The binder, an antibody Fv, covered a largely polar surface of a cupin domain-containing protein from Actinomycetes, formed by several loops and a neighbouring strand. All structures and outcomes were computed rather than measured, each effect coming from a comparison of predicted interfaces.

Target sequence: MHIVEDSDTFTADSLADYRERLRTPGLSLGTYSIPAGAVDPQQPHTEDEVYICLRGRATLRGADADLPILPGTVAFVAAGEEHRFVDVEEDLVVVVAFGPAEYTNAGLAEGARS

Starting design: VH: QVQLQQSGPELVRPGASVKMSCKASGYTFTNSTMHWVKQRPGQALEWIGMIIVKSDKITLNQKFRGKATLNVDKSSNTAYMQLSSLTSEDSAVYYCARGSGALDYWGQGTTLTVSS VL: DIQMTQSPASLSASVGETVTITCRASENVARRLTWYQQKQGKSPQLLVYNAENLLEGVPSRFSGSGSGTQFSLKINSLQPEDFGGYFCQHYYGDDYTFGGGTKLEVK

Predicted structure:
């Protein structure tokens, strides 16, 4: 077991920035930093994901709902669901966990090599 | 194992329409976004658009508005693209690809030839 | 729309050499940049996502770098199977523009 270092570090300059911090076959985890007022350009993911807000204030907008995001908020987004952070009022730091790990299905590339 | 199986080659006349398919297997079809990409011989890849399978939301490259129509059939795990008003400029290989930003699986491509 | 300028358009190299391919975005795309390999007559295959993250199973002689508007793909000690086409793509927002491609040929 080990500590995942730098998981709470704000890494953005002027635009939203994602840094992967942990990768195992069963999950991956990273930190998503969004400056106040910045646009979240993300697209739906192929994996289920959990957002854990460490700092900041924003809204997580889905197709049919808006969720308030504050320090301590844990939000679940199912694979393929449209979602984006909007109204980022304070610099946002969110831990993102994917289950399974983001881009786990590399089987086509593996098969092409054999 | 993820697989995207595209429909076979098409030979069509100018002015016609064609509908291509992309059948997904090895993953939950509604968990991804399906993209379509054009490549003329010896040319760069050109993004046509995407459809969010879960919501049927479509985003097209402006260049392909009025040219391409995207849809999905969730019961058969199949994505479709229709190209209309075909010209020789539409002769290309067309790929479907799934992704969530990065396009991590690609179909084998469908060759379209538009010939008088 | 954000334009991607990829260079060089073609590159000749020998097995064992190290090569670098670059992409420049017309606007800041943060780290939302991918690299694909496309061998002759084949569909593209993902190599690198988020500018520097190597897809599992891709050989470690490949590396991506950059952020903002300037990005590079480096291939150390070229192998025979590395010859082919290479494309970058940004995925910032609802726009998915590809670079013009680089044809890597054996010298």
């Amino acid at each position: 077991m080990h500590i995942v270092e730098d998981s709470d570090t704000f890494t953005a300059d002027s635009l939203a920035d994602y840094r992967e911090r942990l990768r195992t076959p069963g999950l991956s985890l990273g930190t998503y930093s969004i400056p106040a007022g910045a646009v979240d350009p993300q697209q739906p993911h192929t994996e289920d994901e959990v957002y854990i807000c460490l700092r900041g204030r924003a809204t997580l907008r889905g197709a049919d709902a808006d969720l308030p995001i504050l320090p301590g908020t844990v939000a679940f987004v199912a694979a393929g669901e449209e979602h984006r952070f909007v109204d980022v009022e304070e610099d946002l730091v969110v831990v993102v966990a994917f289950g399974p790990a983001e881009y786990t299905n590399a089987g086509l590339a593996e098969g092409a090599r054999s | 194992q993820v697989q995207l199986q595209q429909s076979g080659p098409e030979l069509v006349r100018p002015g016609a329409s064609v509908k291509m398919s992309c059948k997904a297997s090895g993953y939950t079809f509604t968990n991804s976004t399906m993209h379509w990409v054009k490549q003329r011989p010896g040319q760069a890849l050109e993004w046509i658009g995407m459809i969010i399978v879960k919501s049927d939301k479509i985003t097209l490259n402006q260049k392909f508005r009025g040219k391409a129509t995207l849809n999905v059939d969730k019961s058969s795990n199949t994505a479709y693209m229709q190209l209309s008003s075909l010209t020789s400029e539409d002769s290309a290989v067309y790929y479907c690809a799934r992704g969530s930003g990065a396009l991590d699986y690609w179909g084998q491509g469908t060759t379209l030839t538009v010939s008088s | 729309d954000i334009q991607m300028t990829q260079s060089p358009a073609s590159l000749s190299a020998s097995v064992g050499e190290t090569v670098t391919i670059t992409c420049r975005a017309s606007e800041n795309v943060a780290r939302r940049l991918t690299w694909y390999q496309q061998k002759q007559g084949k569909s593209p295959q993902l190599l690198v996502y988020n500018a520097e993250n190597l897809l599992e199973g891709v050989p470690s002689r490949f590396s991506g770098s950059g952020s903002g508007t300037q990005f590079s793909l480096k291939i150390n000690s070229l192998q025979p199977e590395d010859f082919g086409g290479y494309f970058c793509q940004h995925y910032y927002g609802d726009d998915y523009t590809f670079g013009g491609g680089t044809k890597l040929e054996v010298k």

Numbering is sequential along each chain. Binder residues are labelled heavy-chain or light-chain, and each round was compared with the parent sequence, the best design up to that point.

## Round 1

Heavy-chain Asp104, which lay against target Tyr103, was changed to Glu, and light-chain Asn50, hydrogen-bonded to the backbone of target Tyr18, to Tyr. Predicted affinity came out behind that of the parent sequence. The variant could not be placed reliably, and either larger side chain may have crowded its site.

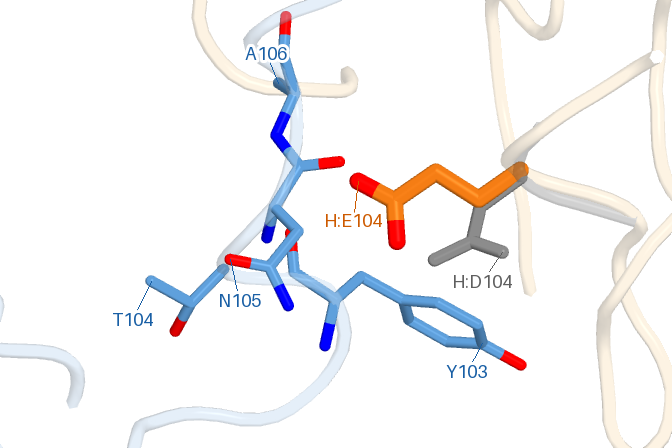
Heavy-chain Asp104 to Glu, overlaid on the earlier pose near target Tyr103, with the old side chain gray, the new orange and target residues blue. Dashes in these pictures mark polar contacts in a single prediction; the description keeps to bonds found in a majority of the models.

## Round 2

Light-chain Tyr49 was changed to Lys and light-chain Leu55 to Gly. The tyrosine had hydrogen-bonded to target Arg23 and rested on target Tyr103, while the leucine met target Ala106. The binder was predicted to grip far more loosely, and its placement was uncertain. Losing both packing surfaces, with a positive charge introduced near the arginine, was a plausible cause.

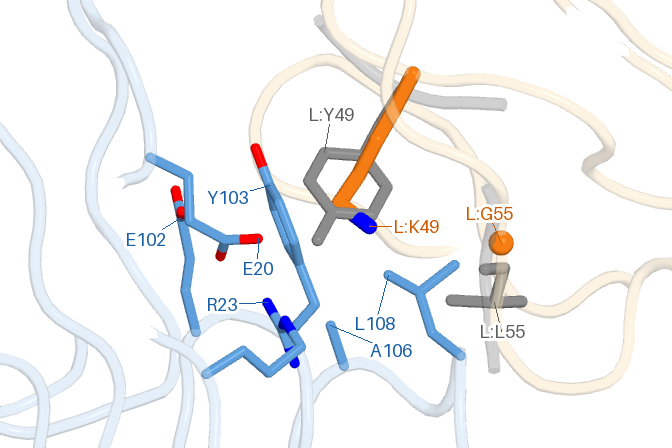
Light-chain Tyr49 to Lys and Leu55 to Gly, with target Arg23, Tyr103 and Ala106.

## Round 3

Heavy-chain Gly99, which grazed target Thr46, and light-chain Tyr49, the partner of target Arg23 and Tyr103, were both changed to Asn. In the model, this greatly impaired binding. No dependable pose emerged. Asparagine probably lacked the tyrosine's reach and aromatic surface, although replacing the glycine could also have strained its loop.

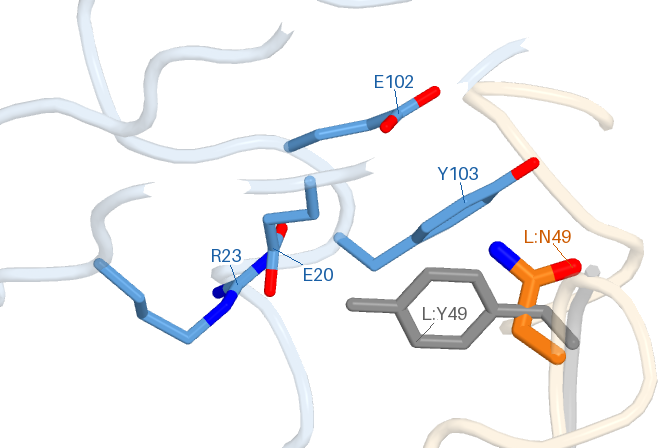
Light-chain Tyr49 to Asn, overlaid on the earlier pose beside target Glu20, Arg23 and Tyr103.

## Round 4

Heavy-chain Asn31, which touched target Ala79 and made a backbone hydrogen bond with target Gly80, was changed to Ala. Light-chain Tyr92, lying against target Leu15 and Pro41, was changed to Asn. Predicted affinity came out ahead, and this variant became the parent sequence.

The alanine kept only the Ala79 contact, and the new asparagine just brushed Pro41. Elsewhere, light-chain Arg32 exchanged a hydrogen bond to target Tyr32 for one to the backbone of target Ala16, and light-chain Tyr49 settled against target Glu20. The smaller residues may have let the binder seat itself better.

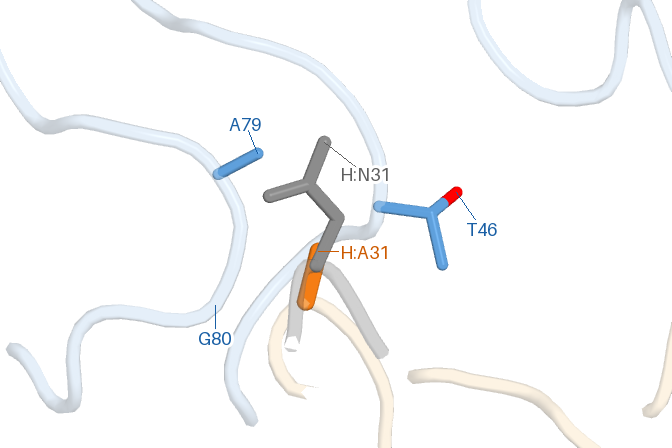
Heavy-chain Asn31 to Ala, with target Thr46, Ala79 and Gly80.

## Round 5

Heavy-chain Ser55, hydrogen-bonded to target Glu82, was changed to Thr, and heavy-chain Tyr105, against target Ala106 and Gly107, to Glu. Light-chain Tyr49, which engaged target Glu20, Arg23 and Tyr103, was changed to Pro. The modelled grip was looser.

The glutamate bonded to the Gly107 backbone, but the threonine lost its hydrogen bond and the proline retained only Tyr103. The lost polar contacts probably outweighed the gain.

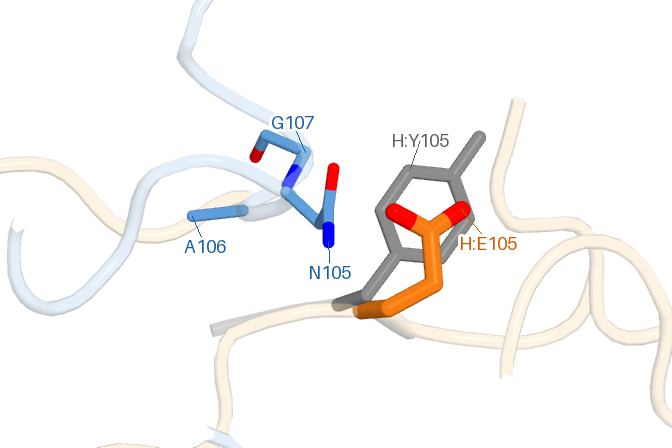
Heavy-chain Tyr105 to Glu, with target Asn105, Ala106 and Gly107.

## Round 6

Heavy-chain Thr33 was changed to Ile, light-chain Leu55 to Met and light-chain Asp94 to Thr. The leucine had rested on target Ala106, while the threonine and aspartate had only skimmed target Pro44 and Gln43, respectively. Modelled binding was enhanced, and all three changes were carried forward.

The isoleucine lay against Gln43, the methionine reached target Tyr103, and the new threonine made no lasting contact. Better nonpolar packing may have compensated for contacts lost elsewhere, though no single change could be credited.

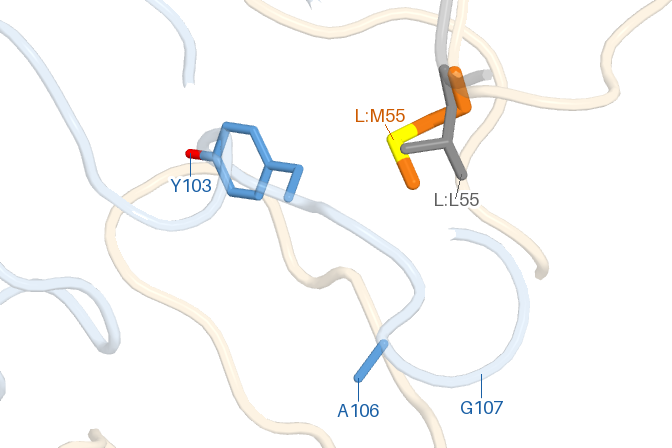
Light-chain Leu55 to Met, with target Tyr103, Ala106 and Gly107.

## Round 7

Heavy-chain Ser32, marginally in contact with target Thr46, was changed to Thr, and heavy-chain Tyr105, then against target Asn105, to Gln. Predicted affinity came out about even, and the parent sequence was retained. The threonine met Thr46 more fully while the glutamine nearly lost Asn105, so the effects may have cancelled.

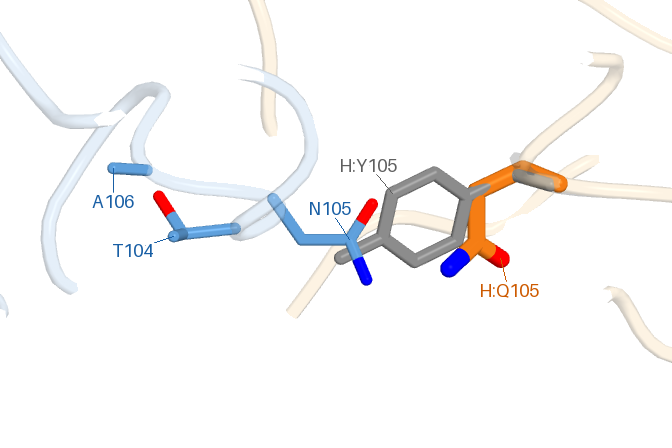
Heavy-chain Tyr105 to Gln, with target Thr104, Asn105 and Ala106.

## Round 8

Heavy-chain Ile33, against target Gln43, was changed to Glu. Heavy-chain Ala102, which touched target Tyr103 and bonded to it through its own backbone, was changed to Val. A far looser grip was predicted, with no trustworthy pose. A charge in place of nonpolar packing, or a branched side chain crowding the tyrosine, could have been responsible.

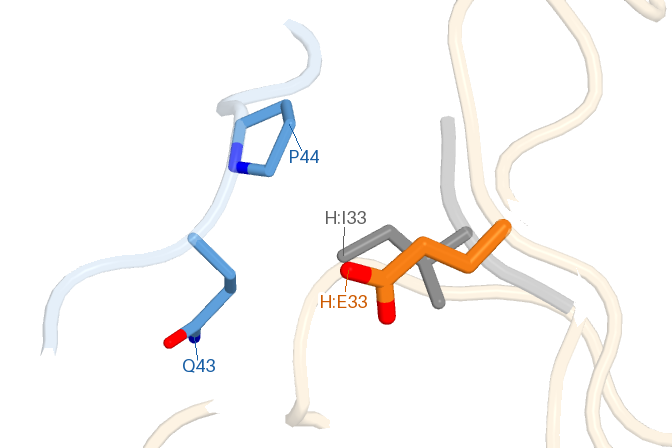
Heavy-chain Ile33 to Glu, with target Gln43 and Pro44.

## Round 9

Heavy-chain Lys57, at the fringe of target Glu82, was changed to Thr, and heavy-chain Ser100 to Arg. The serine had hydrogen-bonded to the backbone of target Gln43 and Pro44 and contacted target His45 and Tyr103. Binding appeared greatly impaired in the model.

The threonine remained peripheral. The arginine lost the Pro44 bond but reached target Gln42 and hydrogen-bonded to His45. These contacts did not readily explain so large a decline.

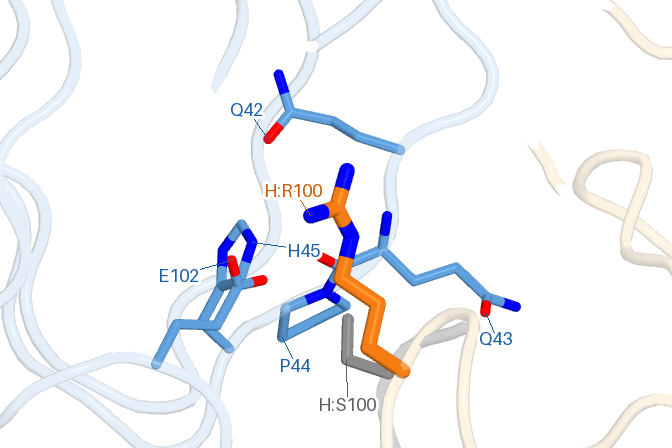
Heavy-chain Ser100 to Arg, with target Gln42, Gln43, Pro44 and His45.

## Round 10

Heavy-chain Ala31, against target Ala79, was changed to Gly, and light-chain Gly93, whose backbone bonded to target Gln43, to Tyr. Computed affinity fell behind that of the parent sequence.

The new glycine traded Ala79 packing for a backbone bond to target Gly80. The tyrosine kept the Gln43 bond and added contacts with target Pro41 and Arg84, but light-chain Arg32 lost its bond to target Ala16, suggesting an unfavourable shift.

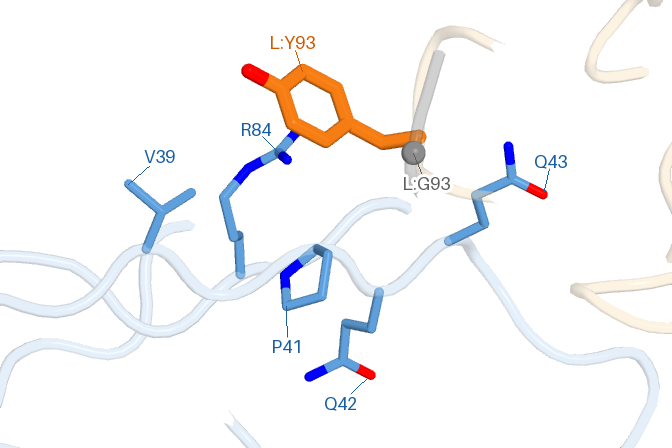
Light-chain Gly93 to Tyr, with target Pro41, Gln43 and Arg84.

## Round 11

Heavy-chain Tyr27, which had no persistent target contact, was changed to Asn, and heavy-chain Ala102, packed against and backbone-bonded to target Tyr103, to Gly. The binder was expected to grip more tightly, and both changes entered the parent sequence.

The asparagine likewise made no stable contact, and the glycine preserved the backbone bond. Heavy-chain Ala31 and Arg98 now met target Thr46. Removing the methyl group may have allowed a closer approach, consistent with the earlier valine result, although neither change was tested alone.

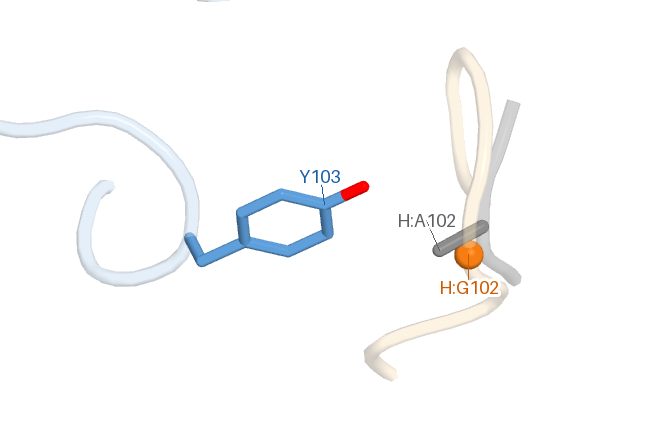
Heavy-chain Ala102 to Gly, beside target Tyr103.

## Round 12

Heavy-chain Ile33, against target Gln43, was changed to Ser. Light-chain Asn28, which hydrogen-bonded to target Ser14 and touched target Leu15, was changed to Met. The model indicated greatly impaired binding and gave no reliable placement. Serine offered little nonpolar surface and methionine no comparable hydrogen bond, so both may have contributed.

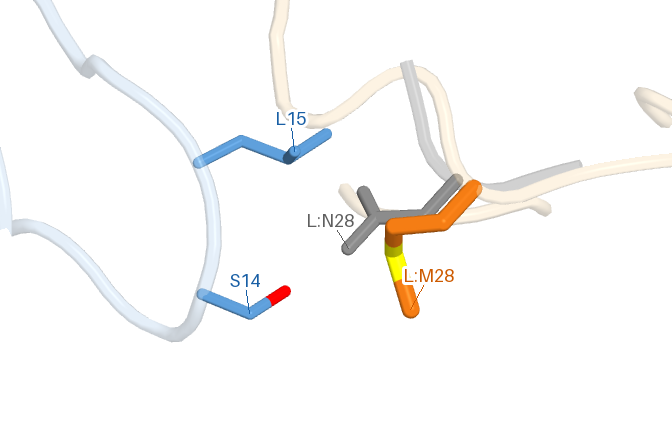
Light-chain Asn28 to Met, overlaid on the earlier pose beside target Ser14 and Leu15.

## Round 13

Heavy-chain Ile52, resting on target Pro44, was changed to Leu, and heavy-chain Ile58, without a regular target partner, to Thr. Predicted affinity was about even, so neither was kept. The leucine held Pro44 and also reached target Glu82, while the threonine stayed uninvolved. Either aliphatic isomer apparently suited the proline.

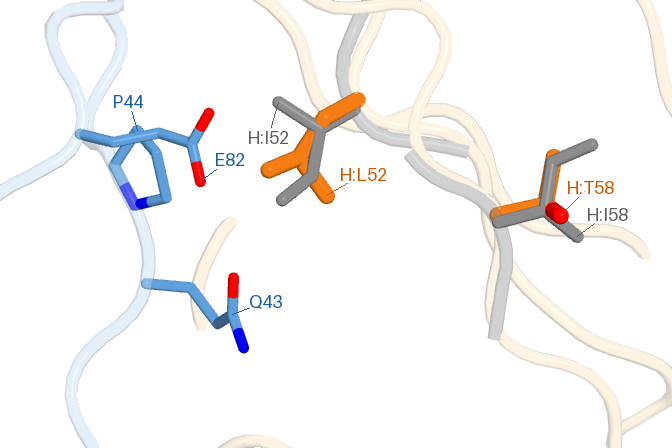
Heavy-chain Ile52 to Leu and Ile58 to Thr, with target Gln43, Pro44 and Glu82.

## Round 14

Heavy-chain Ala31, against target Thr46 and Ala79, was changed to Ile, and heavy-chain Ser100, which engaged target Pro44 and His45, to Gly. Light-chain Ala30, against target Leu15, was changed to Arg. The predicted grip was far looser and the pose unresolved. Crowding at either alanine site, or loss of the serine hydroxyl, might have accounted for this.

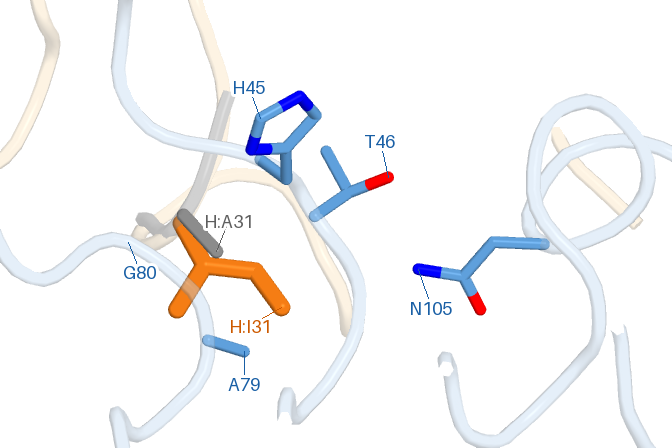
Heavy-chain Ala31 to Ile, overlaid on the earlier pose among target Thr46, Ala79 and Gly80.

## Round 15

Heavy-chain Ala31, against target Thr46 and Ala79, was changed back to Asn, and heavy-chain Lys54, against target Gly80, to Leu. Light-chain Gly93, backbone-bonded to target Gln43, was changed to Ala. Modelled binding was greatly impaired.

The leucine kept Gly80, but the asparagine lost Thr46, and the new alanine bonded to target Pro41 instead of Gln43. As in round 10, light-chain Arg32 lost its bond to target Ala16, hinting that a side chain in place of the glycine displaced neighbouring contacts.

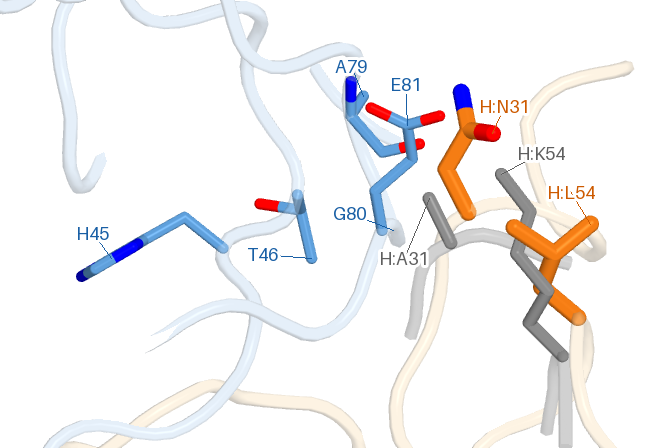
Heavy-chain Ala31 to Asn and Lys54 to Leu, with target Thr46, Ala79 and Gly80.

## The design and its target

The best design came from round 11. It had a confidently modelled interface and was predicted to bind far better than the starting design. It carried heavy-chain Asn27, Ala31, Ile33 and Gly102, and light-chain Met55, Asn92 and Thr94.

Final design: VH: QVQLQQSGPELVRPGASVKMSCKASGNTFTASIMHWVKQRPGQALEWIGMIIVKSDKITLNQKFRGKATLNVDKSSNTAYMQLSSLTSEDSAVYYCARGSGGLDYWGQGTTLTVSS VL: DIQMTQSPASLSASVGETVTITCRASENVARRLTWYQQKQGKSPQLLVYNAENLMEGVPSRFSGSGSGTQFSLKINSLQPEDFGGYFCQHYNGTDYTFGGGTKLEVK

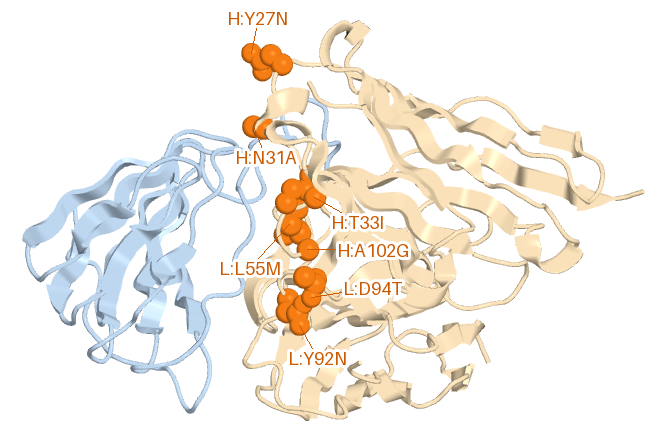
The final complex, with the target pale blue, the binder pale orange and side chains that differ from the start as orange spheres.

Because changes were always combined, preferences at single positions remained inferences. Around target Tyr103, the predictions favoured heavy-chain Gly102 and Asp104, flexible nonpolar light-chain Met55, and light-chain Tyr49, whose hydroxyl also bonded to target Glu20 and Arg23. The target loop from Gln43 to Thr46 was best served by aliphatic residues at heavy-chain 33 and 52, small side chains at heavy-chain Ala31 and Ser100, and glycine at light-chain 93. Polar contacts completed the interface: light-chain Asn28, Arg31 and Arg32 engaged target Ser14, Asp17 and Ala16, respectively, and heavy-chain Ser55 engaged target Glu82.

The predictions disfavoured replacing light-chain Tyr49, putting a polar or charged residue at heavy-chain 33, and enlarging heavy-chain 31, 100 or 102 or light-chain 93, even where the larger residue made additional contacts.